Side-chain swaps in a minibinder for a DUF86 protein

The target is a bacterial DUF86 domain-containing protein.

Target sequence: MRDYKLYLSDILESAKKILDYTKNITYDEFMLDSKTIDAVVRNLEIIGEAANKIPEKITALYPEIPWRSMIGMRNLLVHEYFGVSIKIIWETIKRDIPDLIKKIENINL

Starting binder sequence: QSVPFKSEEERRRVVKDLREHVTAGAYVVDQLRSAKERGDKESYEAYLNLIEKYLRYFKEQAEKYEELREEYLKAYRDLEESLKEIQ

Predicted structure:
């Protein structure tokens, strides 16, 4: 397996963990669940770190995948301390993560 | 309160932090635009508040690090311009 396929596999695995951790809970429940928030944040960081390691010649082959958004989200989480990011995290979980999984699965890892 | 860098390692760390904040800010701008297009007022306000925090951060860092003042001021202006294009 080429090195970039390992990073793609890391992205997919972490994205699926996020969905698993947050299925069947509401935003209000998520806000009060610091353990789940920490687990989600760590996996979003893994996703961005892995995306950052994939060479541009590979990311250019898959422009439908939001490479820069994954990296930007990780950078936001590393530098953000306040509760505004909990809402942003929740929107990422509900809007972006399912779509990311679909797109990565289409690459035929 | 301007302070010089104590070492090349410190300068590199601050430059890295600047670059990461620029990319994070660009991400938040993209999310603000998307929230506006969806009519999601709660998310829009959350992203706007974060952009305002980043504008303060860039201005504060420009005052703190003379050697990177122009880079931080450019980051401030670029983010401010992006916000105005959405509002």
């Amino acid at each position: 397996m080429r090195d970039y396929k390992l990073y793609l596999s890391d992205i997919l695995e972490s994205a699926k963990k996020i969905l698993d951790y947050t299925k069947n809970i509401t935003y209000d429940e998520f806000m009060l669940d610091s353990k789940t928030i920490d687990a989600v944040v760590r996996n979003l960081e893994i996703i961005g770190e892995a995306a950052n390691k994939i060479p541009e010649k590979i990311t250019a082959l898959y422009p439908e995948i939001p490479w820069r958004s994954m990296i930007g989200m990780r950078n936001l989480l590393v530098h953000e301390y306040f509760g505004v990011s909990i809402k942003i995290i929740w929107e990422t979980i509900k809007r972006d993560i399912p779509d990311l999984i679909k797109k990565i699965e289409n690459i035929n890892l | 309160q301007s302070v010089p860098f104590k070492s090349e390692e410190e300068r590199r760390r601050v430059v890295k932090d600047l670059r990461e904040h620029v990319t994070a800010g660009a991400y938040v701008v993209d999310q603000l635009r998307s929230a506006k297009e969806r009519g999601d007022k709660e998310s829009y306000e959350a992203y706007l508040n974060l952009i305002e925090k980043y504008l303060r951060y860039f201005k504060e860092q420009a005052e703190k690090y003379e050697e990177l003042r122009e880079e931080y001021l450019k980051a401030y202006r670029d983010l401010e311009e992006s916000l105005k294009e959405i509002q």

None of these binders has been made or tested, so every structure and binding effect here is a prediction.

Design 1. The starting binder is the first baseline. Its E20, in helix 1, forms a salt bridge with target R74, rests against N75 and hydrogen-bonds to H79. Does E20M gain or lose affinity? Prediction: It loses a great deal. Methionine lies against target N75, V78 and H79, but makes neither the salt bridge nor the hydrogen bond. Binder K16 no longer sits near the like-charged R74, yet any relief is not enough. Greasy contact seems a poor substitute for a carboxylate here.

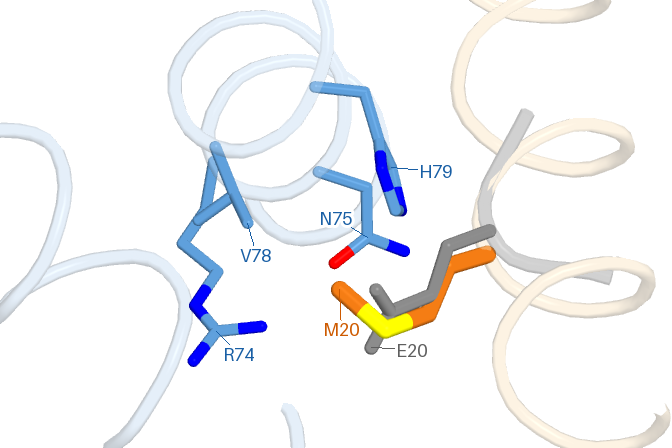
E20M beside target R74, N75, V78 and H79, with the old side chain in gray, the new one in orange and target residues in blue. Here and below, any dashes link polar atoms that lie close in one sampled model; the text goes by what most predictions agree on, which may be fewer bonds.

Design 2. E20A trims the same glutamate, the partner of target R74, N75 and H79, to a methyl group. Is binding increased, decreased or unchanged? Prediction: Decreased. Alanine keeps only the contact with N75. Binder K16 again parts from R74, and the salt bridge from binder K53 to target E80 disappears. A small neutral residue apparently cannot do the glutamate's job either.

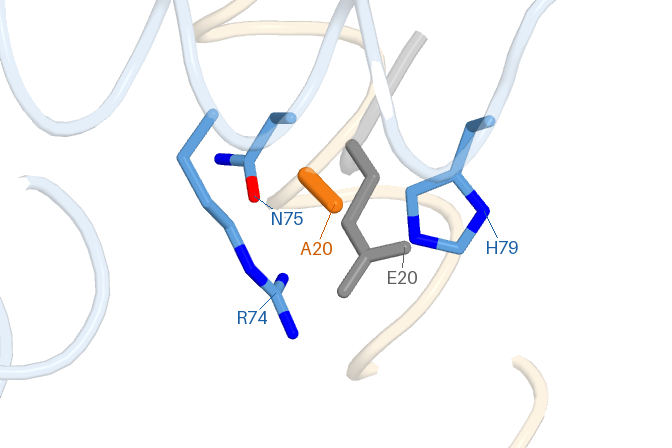
E20A with target R74, N75 and H79.

Design 3. E20Q keeps the shape of the side chain facing target R74, N75 and H79, but removes its charge. Does this hurt binding? Prediction: Yes, binding suffers. Glutamine touches N75 and still hydrogen-bonds to H79, but the R74 salt bridge is gone, and binder K16 and K53 lose the same contacts as with alanine. All three swaps point to the negative charge as the useful feature, though the contacts leave unclear why methionine fares worst. E20 stays.

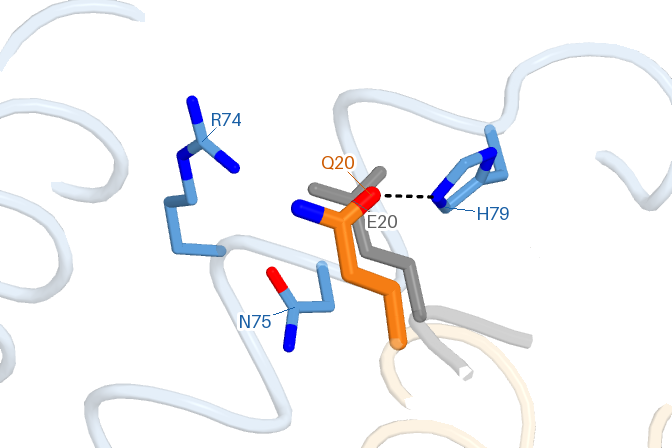
E20Q with target R74, N75 and H79.

Design 4. E9A removes a charge early in binder helix 1, where the glutamate has no lasting contact with the target. Does the variant gain or lose affinity against the baseline? Prediction: Neither; affinity is about the same. Alanine makes no steady contact either and suits a helix, which probably explains the tolerance. The swap is not kept.

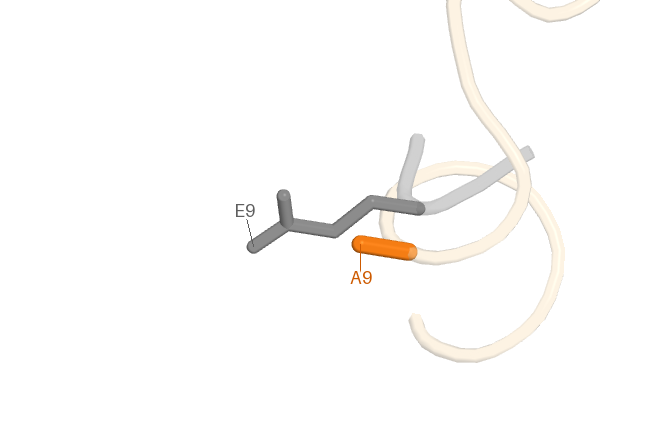
E9A, with no target residue near enough to draw.

Design 5. F5I exchanges an aromatic side chain for a branched one in the binder's N-terminal loop, where F5 does not steadily touch the target. Is binding increased, decreased or unchanged? Prediction: Essentially unchanged. Isoleucine also stays clear of the interface, and one hydrophobic residue seems to serve about as well as the other. The baseline keeps F5.

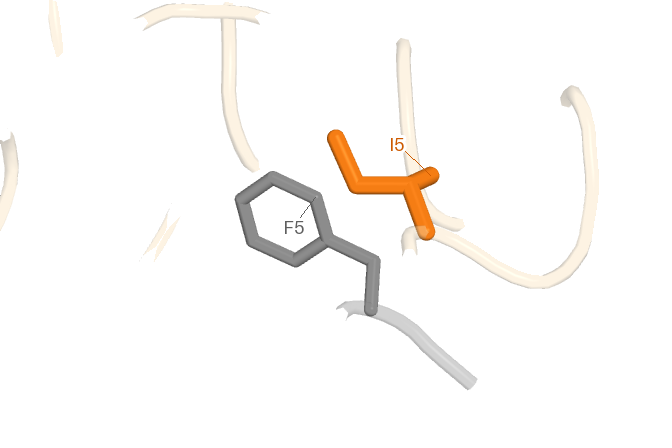
F5I, with no target residue in range.

Design 6. N49F puts an aromatic ring in binder helix 2, replacing an asparagine with no stable target contact. Does it hurt binding? Prediction: No, it helps. F49 grazes target G83, while the hydrogen bond from binder Y27 to target T92 is lost. Glycine has no side chain, so it may leave room for a ring to lie against the backbone, although so light a contact explains the gain only in part. N49F joins the baseline.

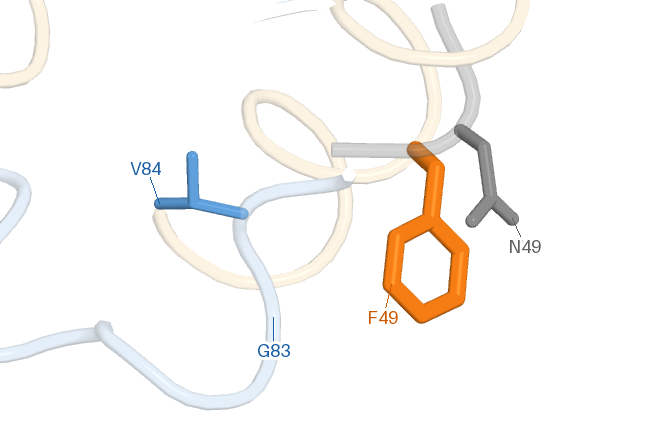
N49F with target G83 and V84.

Design 7. Two swaps come together: A26E in helix 1, where alanine just brushes target R68, and L79H in helix 3, where the binder's leucine has no steady target contact. Does the pair gain or lose affinity? Prediction: It gains affinity. E26 forms a salt bridge with R68, while the binder's new H79 stays off the interface. The charge pair is the likelier cause, but neither swap is tried alone, so the credit cannot be assigned. Both enter the baseline.

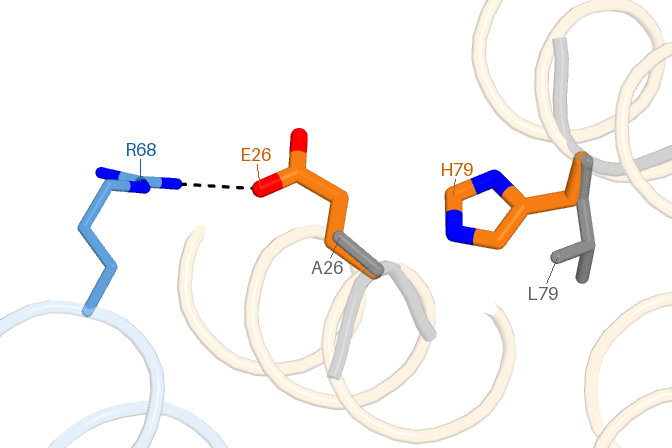
A26E and L79H, with target R68.

Design 8. Binder E42, in helix 2, lies against target K87 and forms a salt bridge with it. With the shorter, neutral side chain of E42N, is binding increased, decreased or unchanged? Prediction: Sharply decreased. The variant has no reliable modelled position on the target, so its contacts cannot be read. Losing both reach and charge beside K87 is a plausible cause. E42 remains.

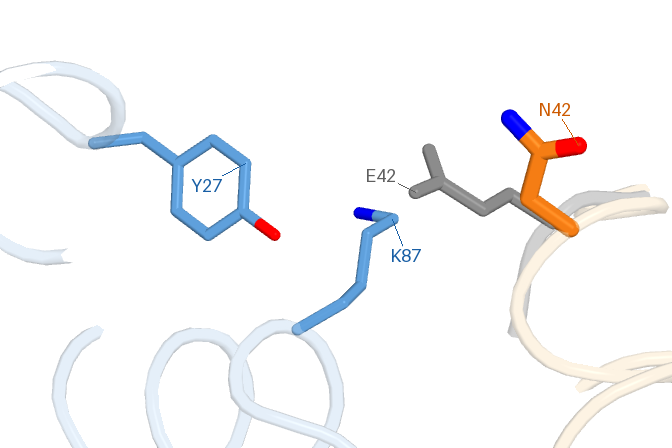
E42N with target Y27 and K87.

Design 9. V28Y enlarges a helix 1 residue that touches target L76, and L50I moves the branch point of a helix 2 residue that touches L76 and G83. Do these swaps hurt binding? Prediction: Yes, severely. No trustworthy arrangement of the complex emerges. Tyrosine may crowd the space around L76, and isoleucine may fit poorly where leucine sat, but either or both could be responsible. Neither is kept.

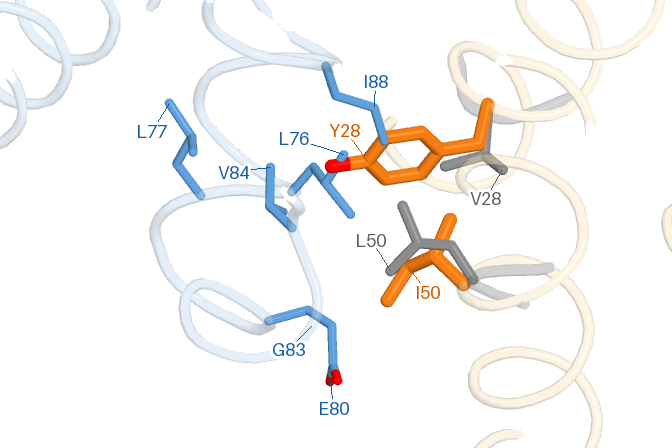
V28Y and L50I overlaid on the baseline's pose, with target L76, L77, E80, G83, V84 and I88.

Design 10. Y27F removes the hydroxyl from a helix 1 ring that lies across target S69, G72, M73 and L76. Alongside it, D40Q neutralizes a binder loop residue that forms a salt bridge with target K87 and sits near the like-charged E91. Is affinity gained or lost? Prediction: Much of it is lost. F27 keeps all four neighbors, but Q40 only grazes target R95, and binder L50 loses touch with G83. The missing K87 salt bridge is a reasonable suspect, especially as the baseline already lacks the hydrogen bond from binder Y27 to T92. Still, the two swaps are not separated, and both are dropped.

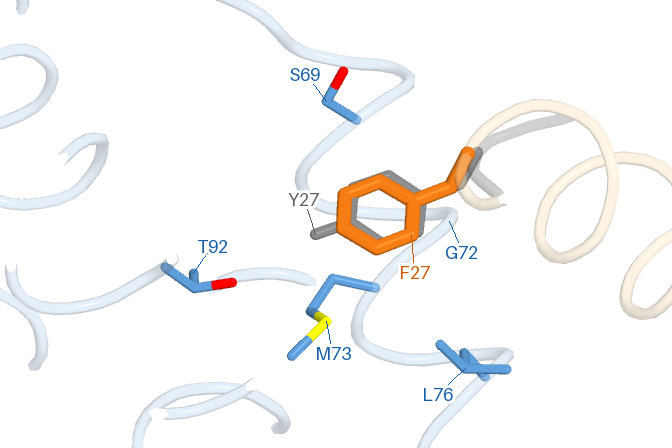
Y27F with target S69, G72, M73, L76 and T92.

Design 11. Binder R38, at the end of helix 1, rests against target R95 although both are positive. Does R38L leave binding increased, decreased or unchanged? Prediction: Greatly decreased. Leucine hardly reaches R95, and helix 2 loosens: binder A46 loses target I88, and binder L50 loses L76 and G83. Arginines can stack despite their charge, and this one may help seat the binder, so like charges in proximity are not automatically a defect. R38 stays.

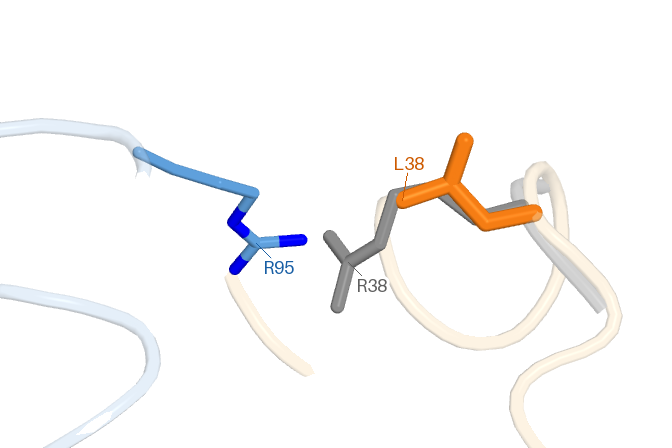
R38L with target R95.

Design 12. A24G removes the helix 1 methyl group that presses against target N75 and L76. Does that hurt binding? Prediction: No, it improves binding. Glycine makes only light contact with target G72, N75 and L76, and binder K53 stops packing against E80. Glycine usually destabilizes a helix, but here it may let the two proteins settle more closely; the contacts alone do not account for the gain. A24G goes into the baseline.

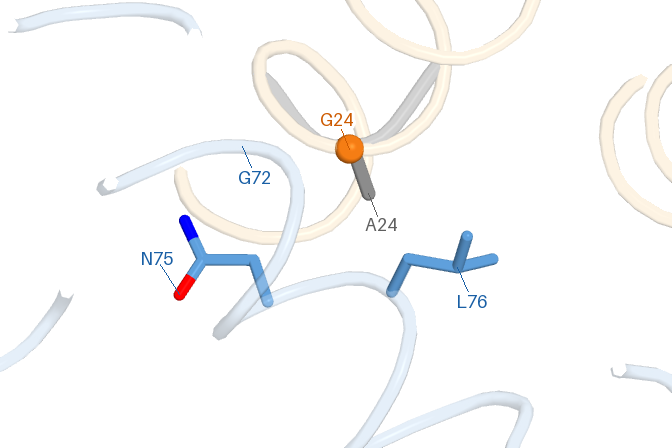
A24G with target G72, N75 and L76.

Design 13. V29A shrinks a helix 1 valine that has no consistent contact with the target. Does the variant gain or lose affinity? Prediction: It loses heavily. Alanine has no steady target contact either, so the interface offers no explanation. The valine may support the binder's own fold and thereby position its neighbors. V29 is retained.

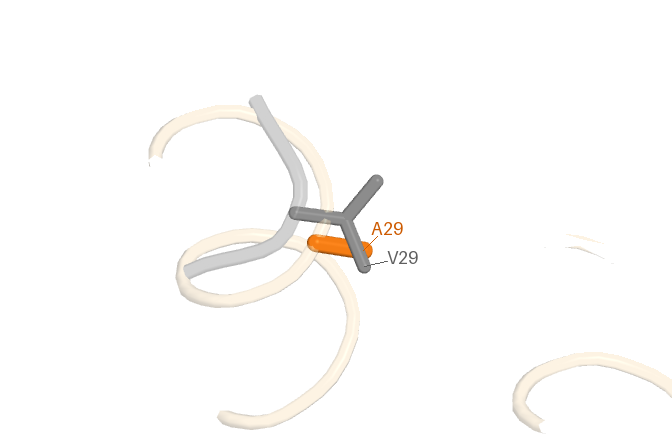
V29A, with no target residue close enough to show.

Design 14. D17V replaces a helix 1 aspartate that lightly touches target H79 with a hydrophobic, branched residue. Is binding increased, decreased or unchanged? Prediction: Decreased. Valine touches H79 just as lightly, so the contacts say little. This edge of the site may prefer a polar or acidic group, or valine may suit the helix poorly. The baseline keeps D17.

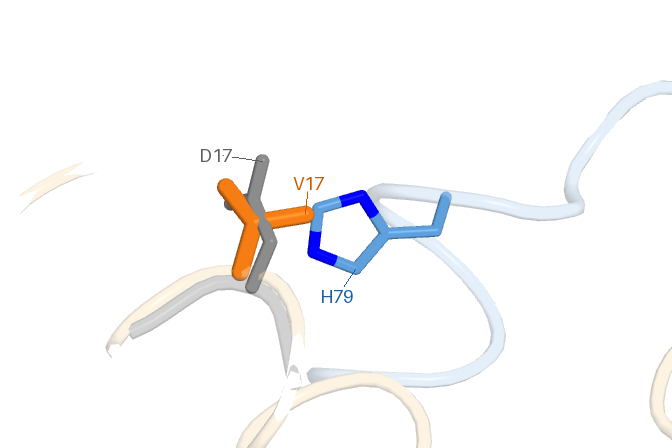
D17V with target H79.

Design 15. K59R exchanges one positive side chain for another in binder helix 2, at a position without steady target contact. Does it hurt binding? Prediction: No, it is essentially neutral. Arginine also stays off the target, and conserving the charge probably leaves its surroundings much as they were. The swap is not adopted.

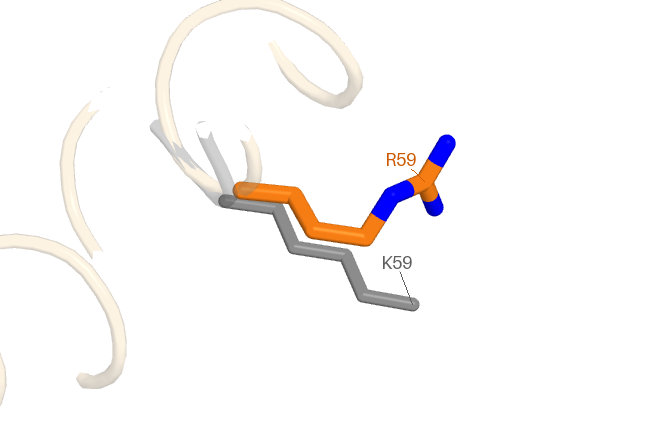
K59R, with no target residue nearby to draw.

Design 16. Binder L50, in helix 2, now nestles against target L76, G83 and V84. Does L50K gain or lose affinity against the baseline? Prediction: It loses a great deal. Lysine trades that packing for a hydrogen bond to the G83 backbone. Binder Y27 regains its hydrogen bond to T92, and binder K53 and Y57 meet target F82. However, the salt bridges from binder D40 to K87 and binder K53 to E80 break, and binder A46 leaves I88. A charge in this hydrophobic patch appears to shift the interface at a cost the new contacts cannot repay. L50 stays.

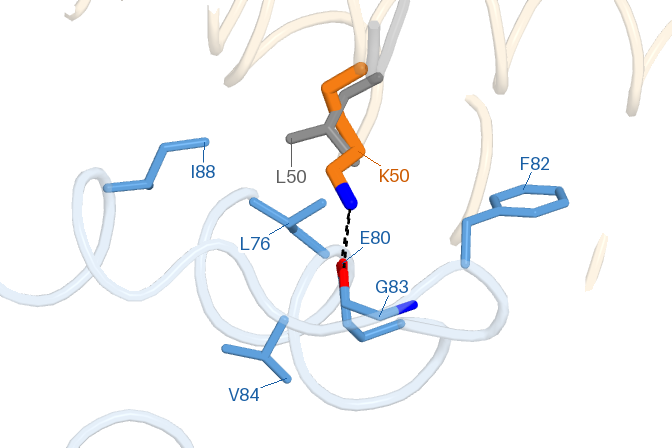
L50K with target L76, E80, F82, G83, V84 and I88.

Design 17. In helix 2, E42Q neutralizes the glutamate resting on target K87, and S43Y enlarges a serine that skims K87 and E91. Is binding increased, decreased or unchanged? Prediction: Strongly decreased. The binder finds no dependable placement on the target. As with E42N, an acid is removed beside K87, which suggests the charge matters, but the bulky tyrosine could also be responsible. Neither swap is carried forward.

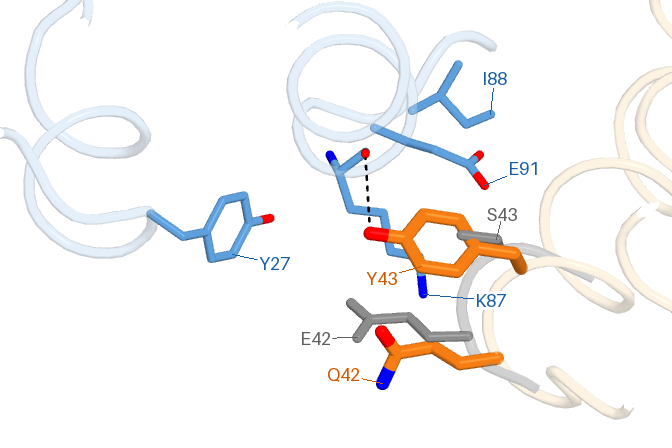
E42Q and S43Y with target Y27, K87, I88 and E91.

The best binder overall is design 12, which carries A24G, A26E, N49F and L79H. It is predicted to bind far better than the starting binder, and its interface is modelled with confidence.

Final binder sequence: QSVPFKSEEERRRVVKDLREHVTGGEYVVDQLRSAKERGDKESYEAYLFLIEKYLRYFKEQAEKYEELREEYLKAYRDHEESLKEIQ

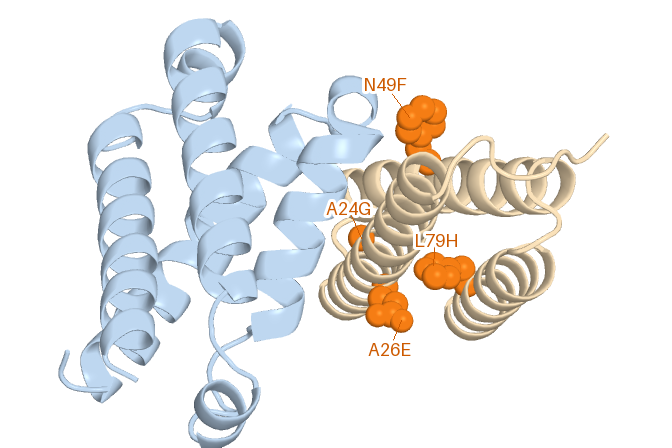
The whole final complex, with the target in pale blue, the binder in pale orange and the side chains that differ from the start as orange spheres.

For this target, the predictions favor a hydrophobic center built around its L76, which binder Y27, V28, L50 and Y54 all touch. Binder Y27 also covers target S69, G72 and M73, while binder A46 and Y47 meet I88. Position 50 does well with leucine, position 49 prefers phenylalanine to asparagine beside target G83, and position 24 prefers glycine to alanine.

Around that center, the predictions favor complementary charges. The clearest case is binder E20 against target R74 and H79, followed by binder E42 beside K87. The final model also pairs binder E26 with R68, D40 with K87 and K53 with E80, though no single swap tests these pairs. Binder R38 is worth keeping against target R95 despite the shared charge.

The predictions argue against neutralizing binder E20 or E42, placing lysine at 50, shrinking V29 or putting valine at 17. The combinations V28Y with L50I, Y27F with D40Q, and E42Q with S43Y are also disfavored. Binder positions 5, 9 and 59 tolerate the swaps tried, with no expected gain in affinity.